The binder covers a mostly helical surface of its target, a DUF7344 domain-containing protein from Halorubrum, with neighbouring loops and a strand completing the site. It is a nanobody, numbered here sequentially along the chain, as is the target. All structures and binding effects below are computed, and none has been measured.

Target: MPNDLSTSDILTVLAERRRRLLLRLLRDARTPLPVTELAERIGEYESGGPESSDPLSIRLRLRHAHLPKLEAAAVVEFDEGKGTVRPARNFDVLVRFLEKVEAGERSRSDR

Starting nanobody: QVQLQESGGGLVQPGGSLRLSCAASGTISGLNAAGWYRQAPGKERELVASILLETITNYAESVEGRFTISRDNVKNTLYLQMNSLKPEDTAMYYCRDFESRSWGQGTQVTVSS

Computed backbone of the complex, before any changes:
Amino acid sequence: MPNDLSTSDILTVLAERRRRLLLRLLRDARTPLPVTELAERIGEYESGGPESSDPLSIRLRLRHAHLPKLEAAAVVEFDEGKGTVRPARNFDVLVRFLEKVEAGERSRSDR
Amino acid sequence: QVQLQESGGGLVQPGGSLRLSCAASGTISGLNAAGWYRQAPGKERELVASILLETITNYAESVEGRFTISRDNVKNTLYLQMNSLKPEDTAMYYCRDFESRSWGQGTQVTVSS
Repeated sequence: MPNDLSTSDILTVLAERRRRLLLRLLRDARTPLPVTELAERIGEYESGGPESSDPLSIRLRLRHAHLPKLEAAAVVEFDEGKGTVRPARNFDVLVRFLEKVEAGERSRSDR
Repeated sequence: QVQLQESGGGLVQPGGSLRLSCAASGTISGLNAAGWYRQAPGKERELVASILLETITNYAESVEGRFTISRDNVKNTLYLQMNSLKPEDTAMYYCRDFESRSWGQGTQVTVSS
């Protein structure tokens, strides 16, 4: 129970699109990912949209806004020495929740 | 920017209790996303407990049910209540603020019969 995330906790962590993108990228990777690669790939996903930003700006927001929340919720670990991010204890529960959301979206919008 | 000061470590017998404190000072609201780590001699530093805001907590399996992390928002202080201490809990304990990425200097906990 102390380590079980409530539905509210999961929704709080998943509220931000960039956090959801980060989780998807880590799910698909077989190794820890550099924060720089995460920022670049998020920037590519957002390019052409109204929230397009350069990778350096995204990296700063990851380091100081998004990763702190994911780390504190034990969803990821951030190795500052290597600059890499990897799944932690609560990663799988969040990813399973995210996969249900993605399956619903694909059924409706072919995404 | 955020300075962290741990206290409350010491020598304790197995089965005993200690309460660690980490006071944050500096520019802003430290410890909203924070954790306690420990490092035993010859081992890597490991996360013991973490807290997001005041509701989302997480514990290493080895301490679950024995340790409790909490935060006092008024004092801007992070706590780790450690009960039922075992020799395996012997380590240097560090406080971490994830937003500023600051570490404290550590406080030693030694559990010995």

Binder CDR1 and CDR3 meet the target's helical stretch from Arg63 to Ala73, and CDR3 also reaches target Phe78 and Glu80. CDR2 extends from that stretch toward the target's N-terminus. Each trial makes one substitution in the current lead, initially the starting nanobody.

The first trial, Leu52 to Met in CDR2, reads as a non-event for predicted binding. Methionine keeps leucine's contact with target Lys69 and adds Val13, while binder Ala33 picks up target Lys69 and binder Ile56 picks up target Thr12. These additions bring no clear benefit, so leucine stays.

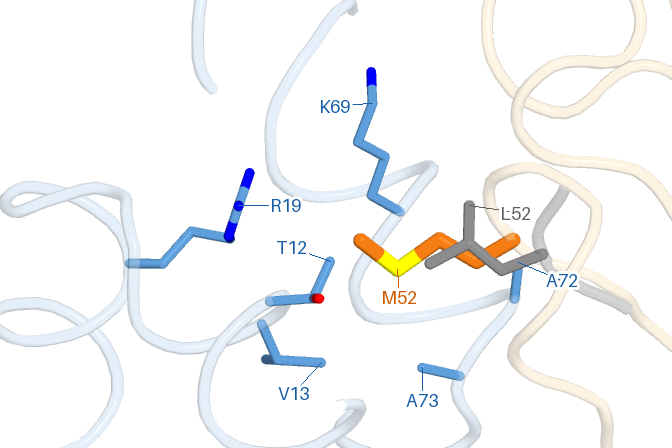
Leu52 to Met near target Val13 and Lys69, with the old side chain gray, the new one orange and target residues blue. Throughout, dashed lines are the polar contacts of just the one model drawn; some don't hold up in repeat predictions, and the text doesn't count them.

Ser50 to Thr, also in CDR2, is judged far worse in predicted binding than the current lead. Serine rests against target Ala72 and hydrogen-bonds to its backbone. Threonine keeps the hydroxyl, yet the variant finds no reliable binding position, which suggests there is no room for an extra methyl group.

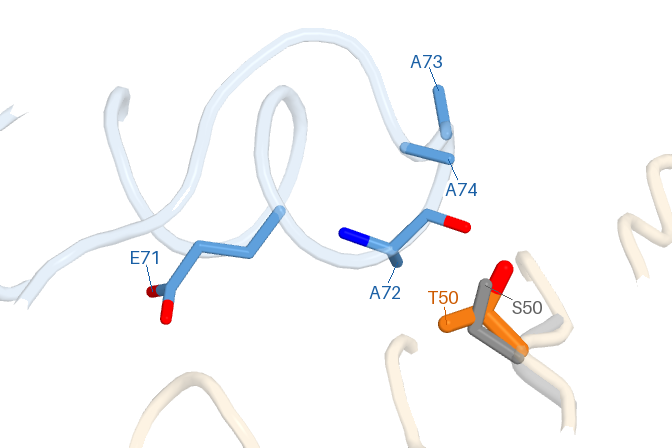
Ser50 to Thr, laid onto the earlier pose, near target Ala72 and Ala73.

The Asn58 to Lys variant is modelled as a much weaker binder. Asparagine in this CDR2 position lies against target Ala74, whereas lysine leaves the complex without a convincing arrangement. A long, charged side chain may fit poorly here.

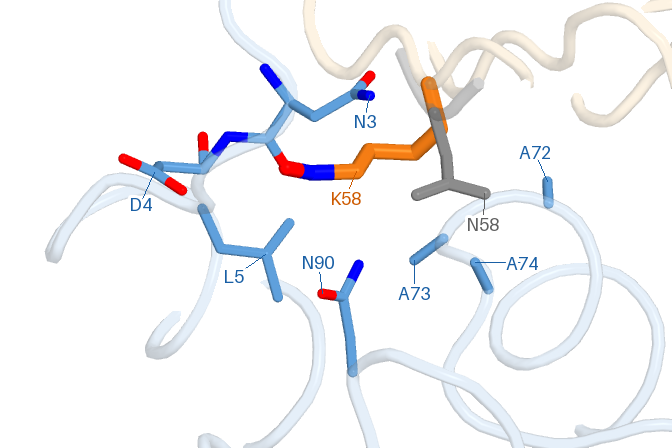
Asn58 to Lys near target Asn3, Ala74 and Asn90.

Asn58 to Leu underperforms the current lead in predicted binding. The nanobody docks differently, with leucine against target Phe97 instead of Ala74. Leucine is close to asparagine in size, so the two trials together suggest that this position needs to be both compact and polar.

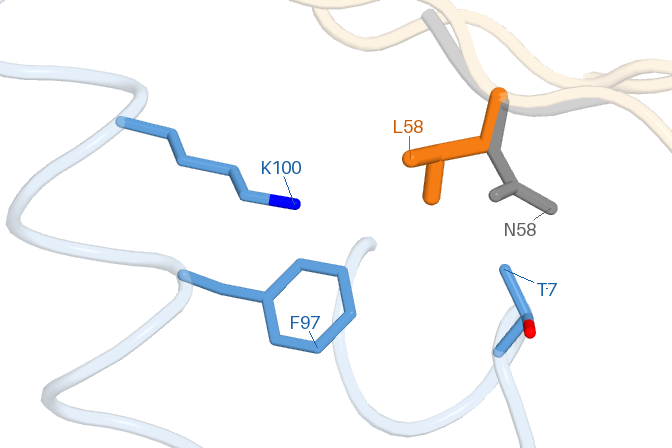
Asn58 to Leu, with the old binder laid onto the new pose, near target Thr7, Phe97 and Lys100.

Glu99 to Ser, in CDR3, is expected to make the binder more potent. The backbone hydrogen bond to target His64 survives, while glutamate's contact with target Pro68 disappears. Perhaps a long, charged side chain with no salt-bridge partner costs more than its packing returns. Ser99 enters the current lead.

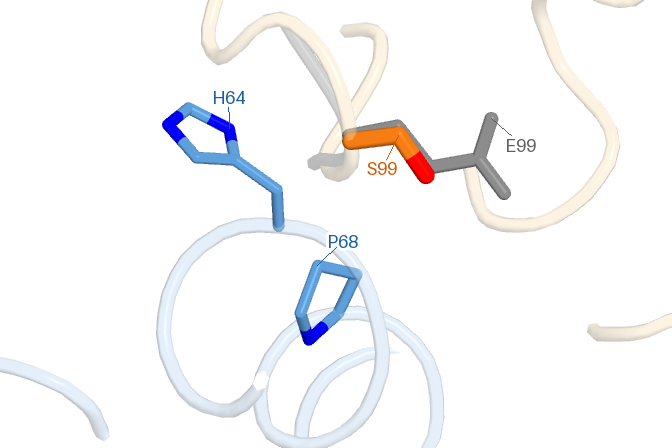
Glu99 to Ser beside target His64 and Pro68.

With Arg96 to Asn, predicted association deteriorates sharply. This CDR3 arginine forms a salt bridge with target Glu80, and without it no dependable complex emerges. Asparagine has neither the charge nor the reach, which probably explains the loss.

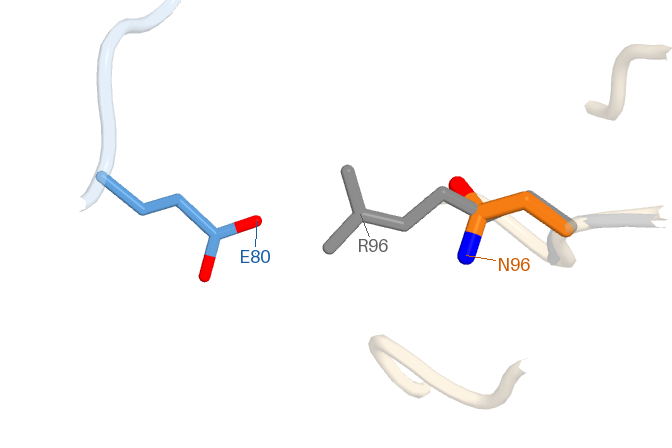
Arg96 to Asn, laid onto the earlier pose, near target Glu80.

Phe98 to Leu, in CDR3, comes out as a predicted gain for binding. Phenylalanine touches target Pro68, Glu71 and Ala72, and leucine keeps Pro68 and Ala72. The smaller side chain may suit that nonpolar patch without crowding the charged Glu71. Leu98 joins Ser99 in the current lead.

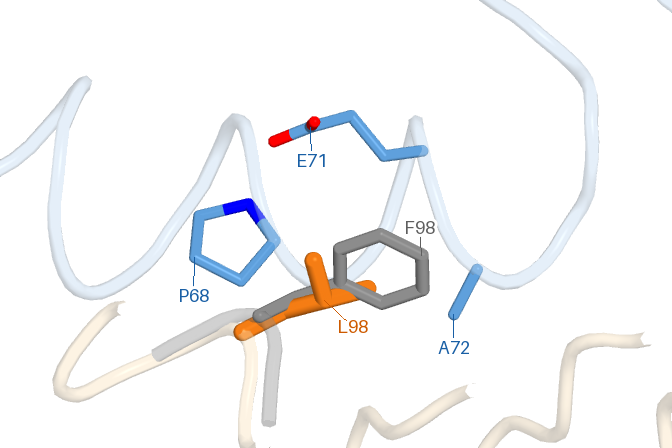
Phe98 to Leu against target Pro68, Glu71 and Ala72.

Gly30 to Ser, in CDR1, is judged about equivalent in predicted binding. Neither residue makes lasting contact with the target, so the added hydroxyl apparently has little to work with. Glycine remains.

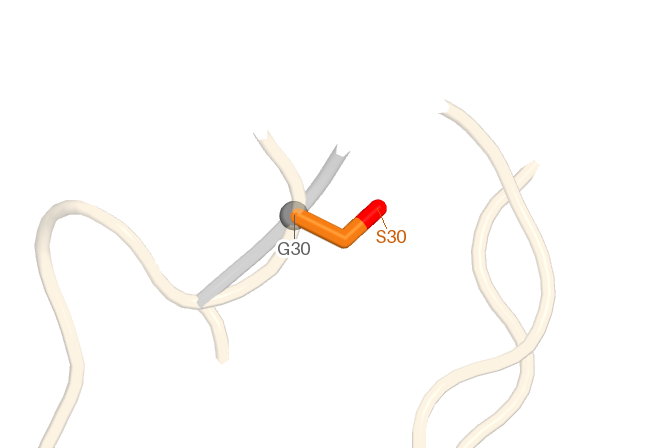
Gly30 to Ser, with no target residue close enough to draw.

Set against the current lead, Leu52 to Phe is a far weaker binder in the prediction. The ring keeps target Lys69 and adds Thr12, but binder Arg101 loses its packing against target Arg63. Since flexible methionine is tolerated here, the rigid bulk of the ring may be shifting the wider interface.

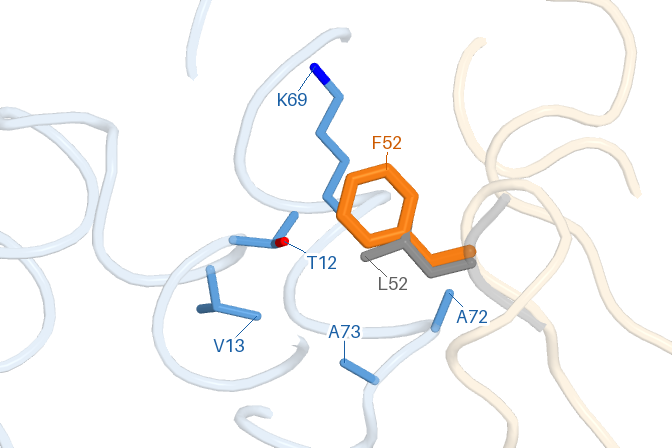
Leu52 to Phe near target Thr12, Val13 and Lys69.

Thr55 to Glu, in CDR2, falls far behind in computed binding. Threonine only grazes target Asp9, yet the glutamate variant has no trustworthy pose. Repulsion between two acidic side chains is the likely cause, a reminder that even a marginal position can do harm.

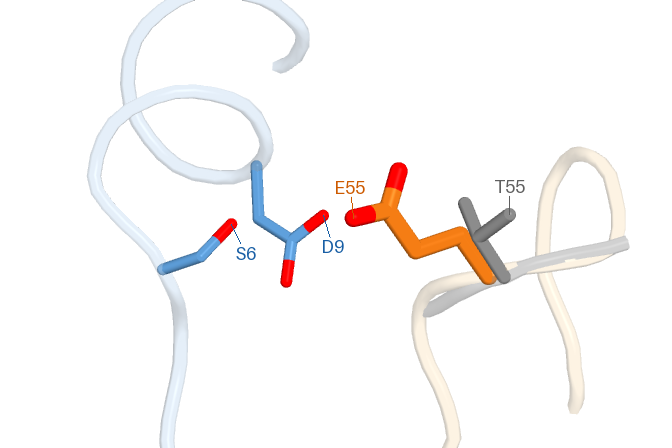
Thr55 to Glu, laid onto the earlier pose, near target Ser6 and Asp9.

Tyr59 to Pro makes the binder much less potent in the prediction. The backbone of this CDR2 tyrosine hydrogen-bonds to target Asn3 and Arg89, and with proline no credible complex forms. Proline lacks an amide hydrogen and restricts the backbone, either of which could disrupt that bonding.

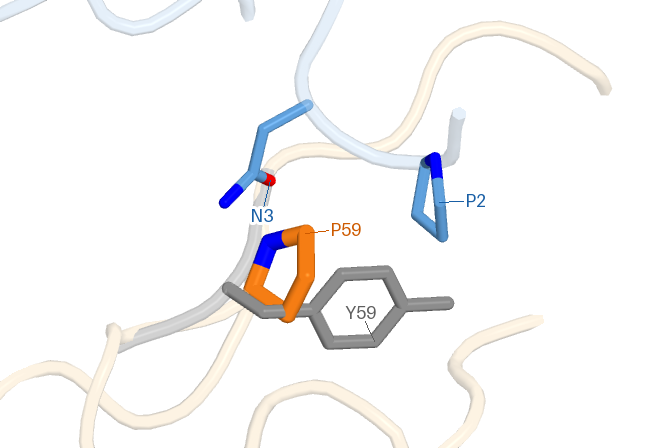
Tyr59 to Pro, laid onto the earlier pose, near target Pro2 and Asn3.

With Ile51 to Val, in CDR2, modelled association holds steady. Both residues merely brush target Ala72, so removing one carbon seems to matter little. Isoleucine is kept.

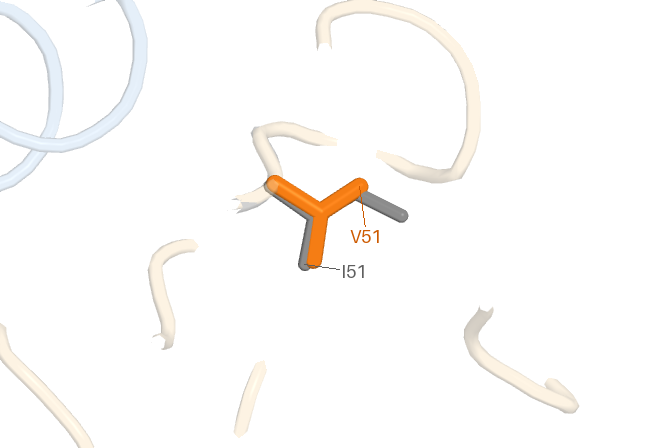
Ile51 to Val, with no target residue close enough to draw.

Ser99 to Arg is a large predicted loss for binding. The backbone bond to target His64 persists and contact with Pro68 returns, but binder Arg101 no longer packs against target Arg63. Glutamate and arginine both touch Pro68 and both trail serine despite their opposite charges, so a small, neutral residue appears to fit best.

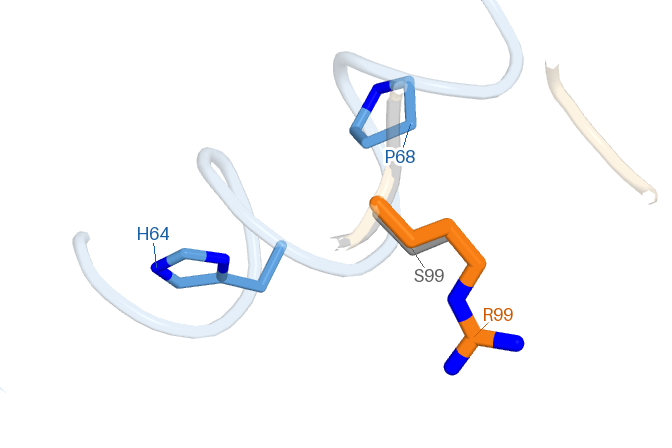
Ser99 to Arg beside target His64 and Pro68.

Ile56 to Leu, in CDR2, is judged worse in predicted binding. Both side chains meet target Asp9 and Ala73, but leucine trades Thr12 for Leu5. As the two are isomers, shape is the probable difference, with isoleucine's branch nearer the backbone fitting this spot better.

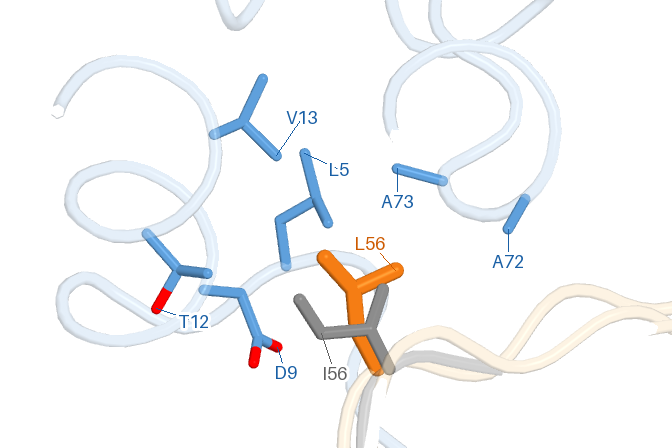
Ile56 to Leu among target Leu5, Asp9, Thr12 and Ala73.

The Arg101 to Asn variant is expected to bind far more weakly. This CDR3 arginine forms salt bridges with target Glu71 and Glu80, hydrogen-bonds to the backbone of Arg63, and lies against Arg63 and Phe78. Asparagine yields no reliable pose. Those interactions presumably outweigh any repulsion between the two arginines.

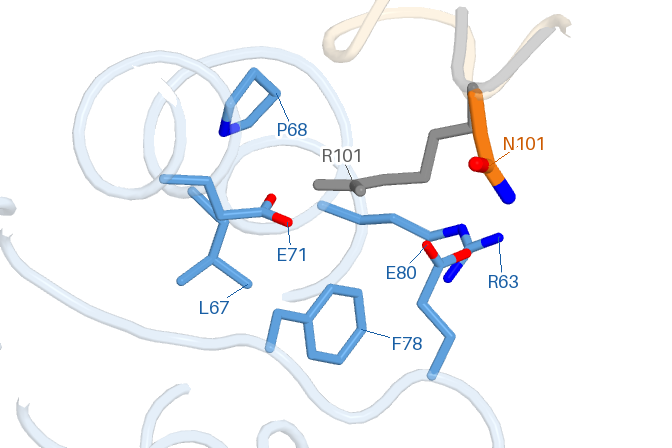
Arg101 to Asn, laid onto the earlier pose, near target Arg63, Glu71, Phe78 and Glu80.

Ala33 to Pro, in CDR1, outperforms the current lead in predicted binding. Alanine touches target Pro68, whereas proline also reaches Lys69 and Ala72. Its compact ring probably fills the space against the helix and may stiffen the loop. Pro33 is carried forward.

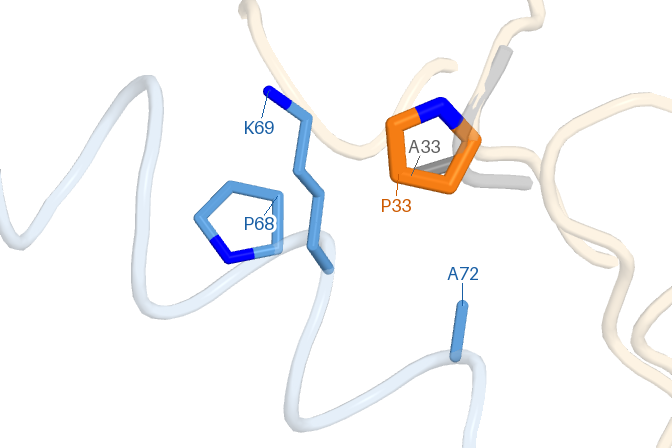
Ala33 to Pro against target Pro68, Lys69 and Ala72.

Leu53 to Phe, in CDR2, leaves predicted potency essentially unchanged. Leucine makes only glancing contact with target Thr12, while phenylalanine settles against Thr12 and Lys69. The contacts do not explain why this brings no gain, and leucine stays.

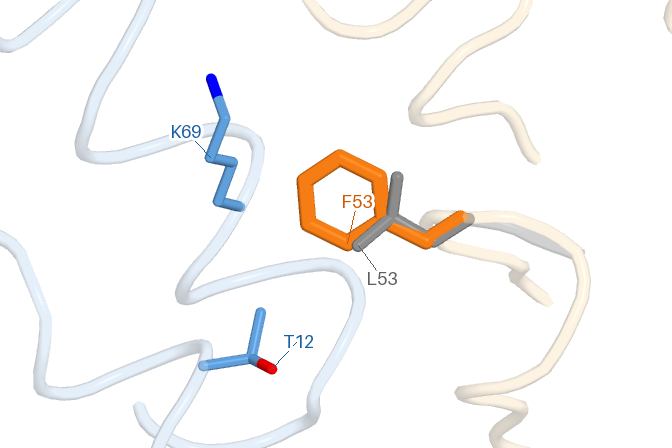
Leu53 to Phe near target Thr12 and Lys69.

The best design overall combines Ala33 to Pro, Phe98 to Leu and Glu99 to Ser. It is predicted to bind far better than the starting nanobody, with a confidently modelled interface.

Final nanobody: QVQLQESGGGLVQPGGSLRLSCAASGTISGLNPAGWYRQAPGKERELVASILLETITNYAESVEGRFTISRDNVKNTLYLQMNSLKPEDTAMYYCRDLSSRSWGQGTQVTVSS

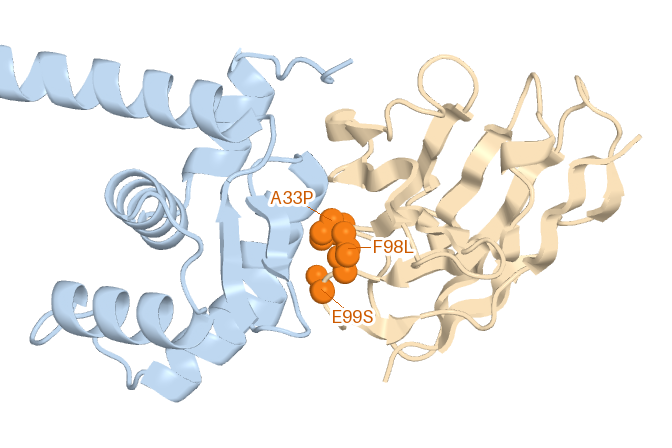
The whole final complex, with the target pale blue, the binder pale orange and the side chains that differ from the start as orange spheres.

For this target, the predictions favor a binder that pairs charge with close, compact packing. Binder Arg96 and Arg101 supply long, positive side chains, both for target Glu80 and the latter also for Glu71. Binder Pro33 and Leu98 cover target Pro68 and Ala72 with modest nonpolar groups, while a small, neutral residue at 99 accompanies the backbone bond to target His64. In CDR2, the preferred set is serine at 50 for the backbone of target Ala72, leucine or methionine at 52 for Lys69, isoleucine at 56 for Asp9, Thr12 and Ala73, and asparagine at 58 for Ala74 and, in the final model, a hydrogen bond to Arg89. Binder positions 30, 51 and 53 tolerate the changes tried.

The predictions argue against shortening either arginine to asparagine, adding bulk at binder position 50, placing an aromatic ring at 52 or 98, or putting a long, charged residue at 58 or 99. They also disfavor leucine at 56 or 58, an acid at 55 beside target Asp9, and proline at 59, whose backbone bonds to target Arg89. Throughout, they favor a well-fitting side chain over one that simply touches more of the target.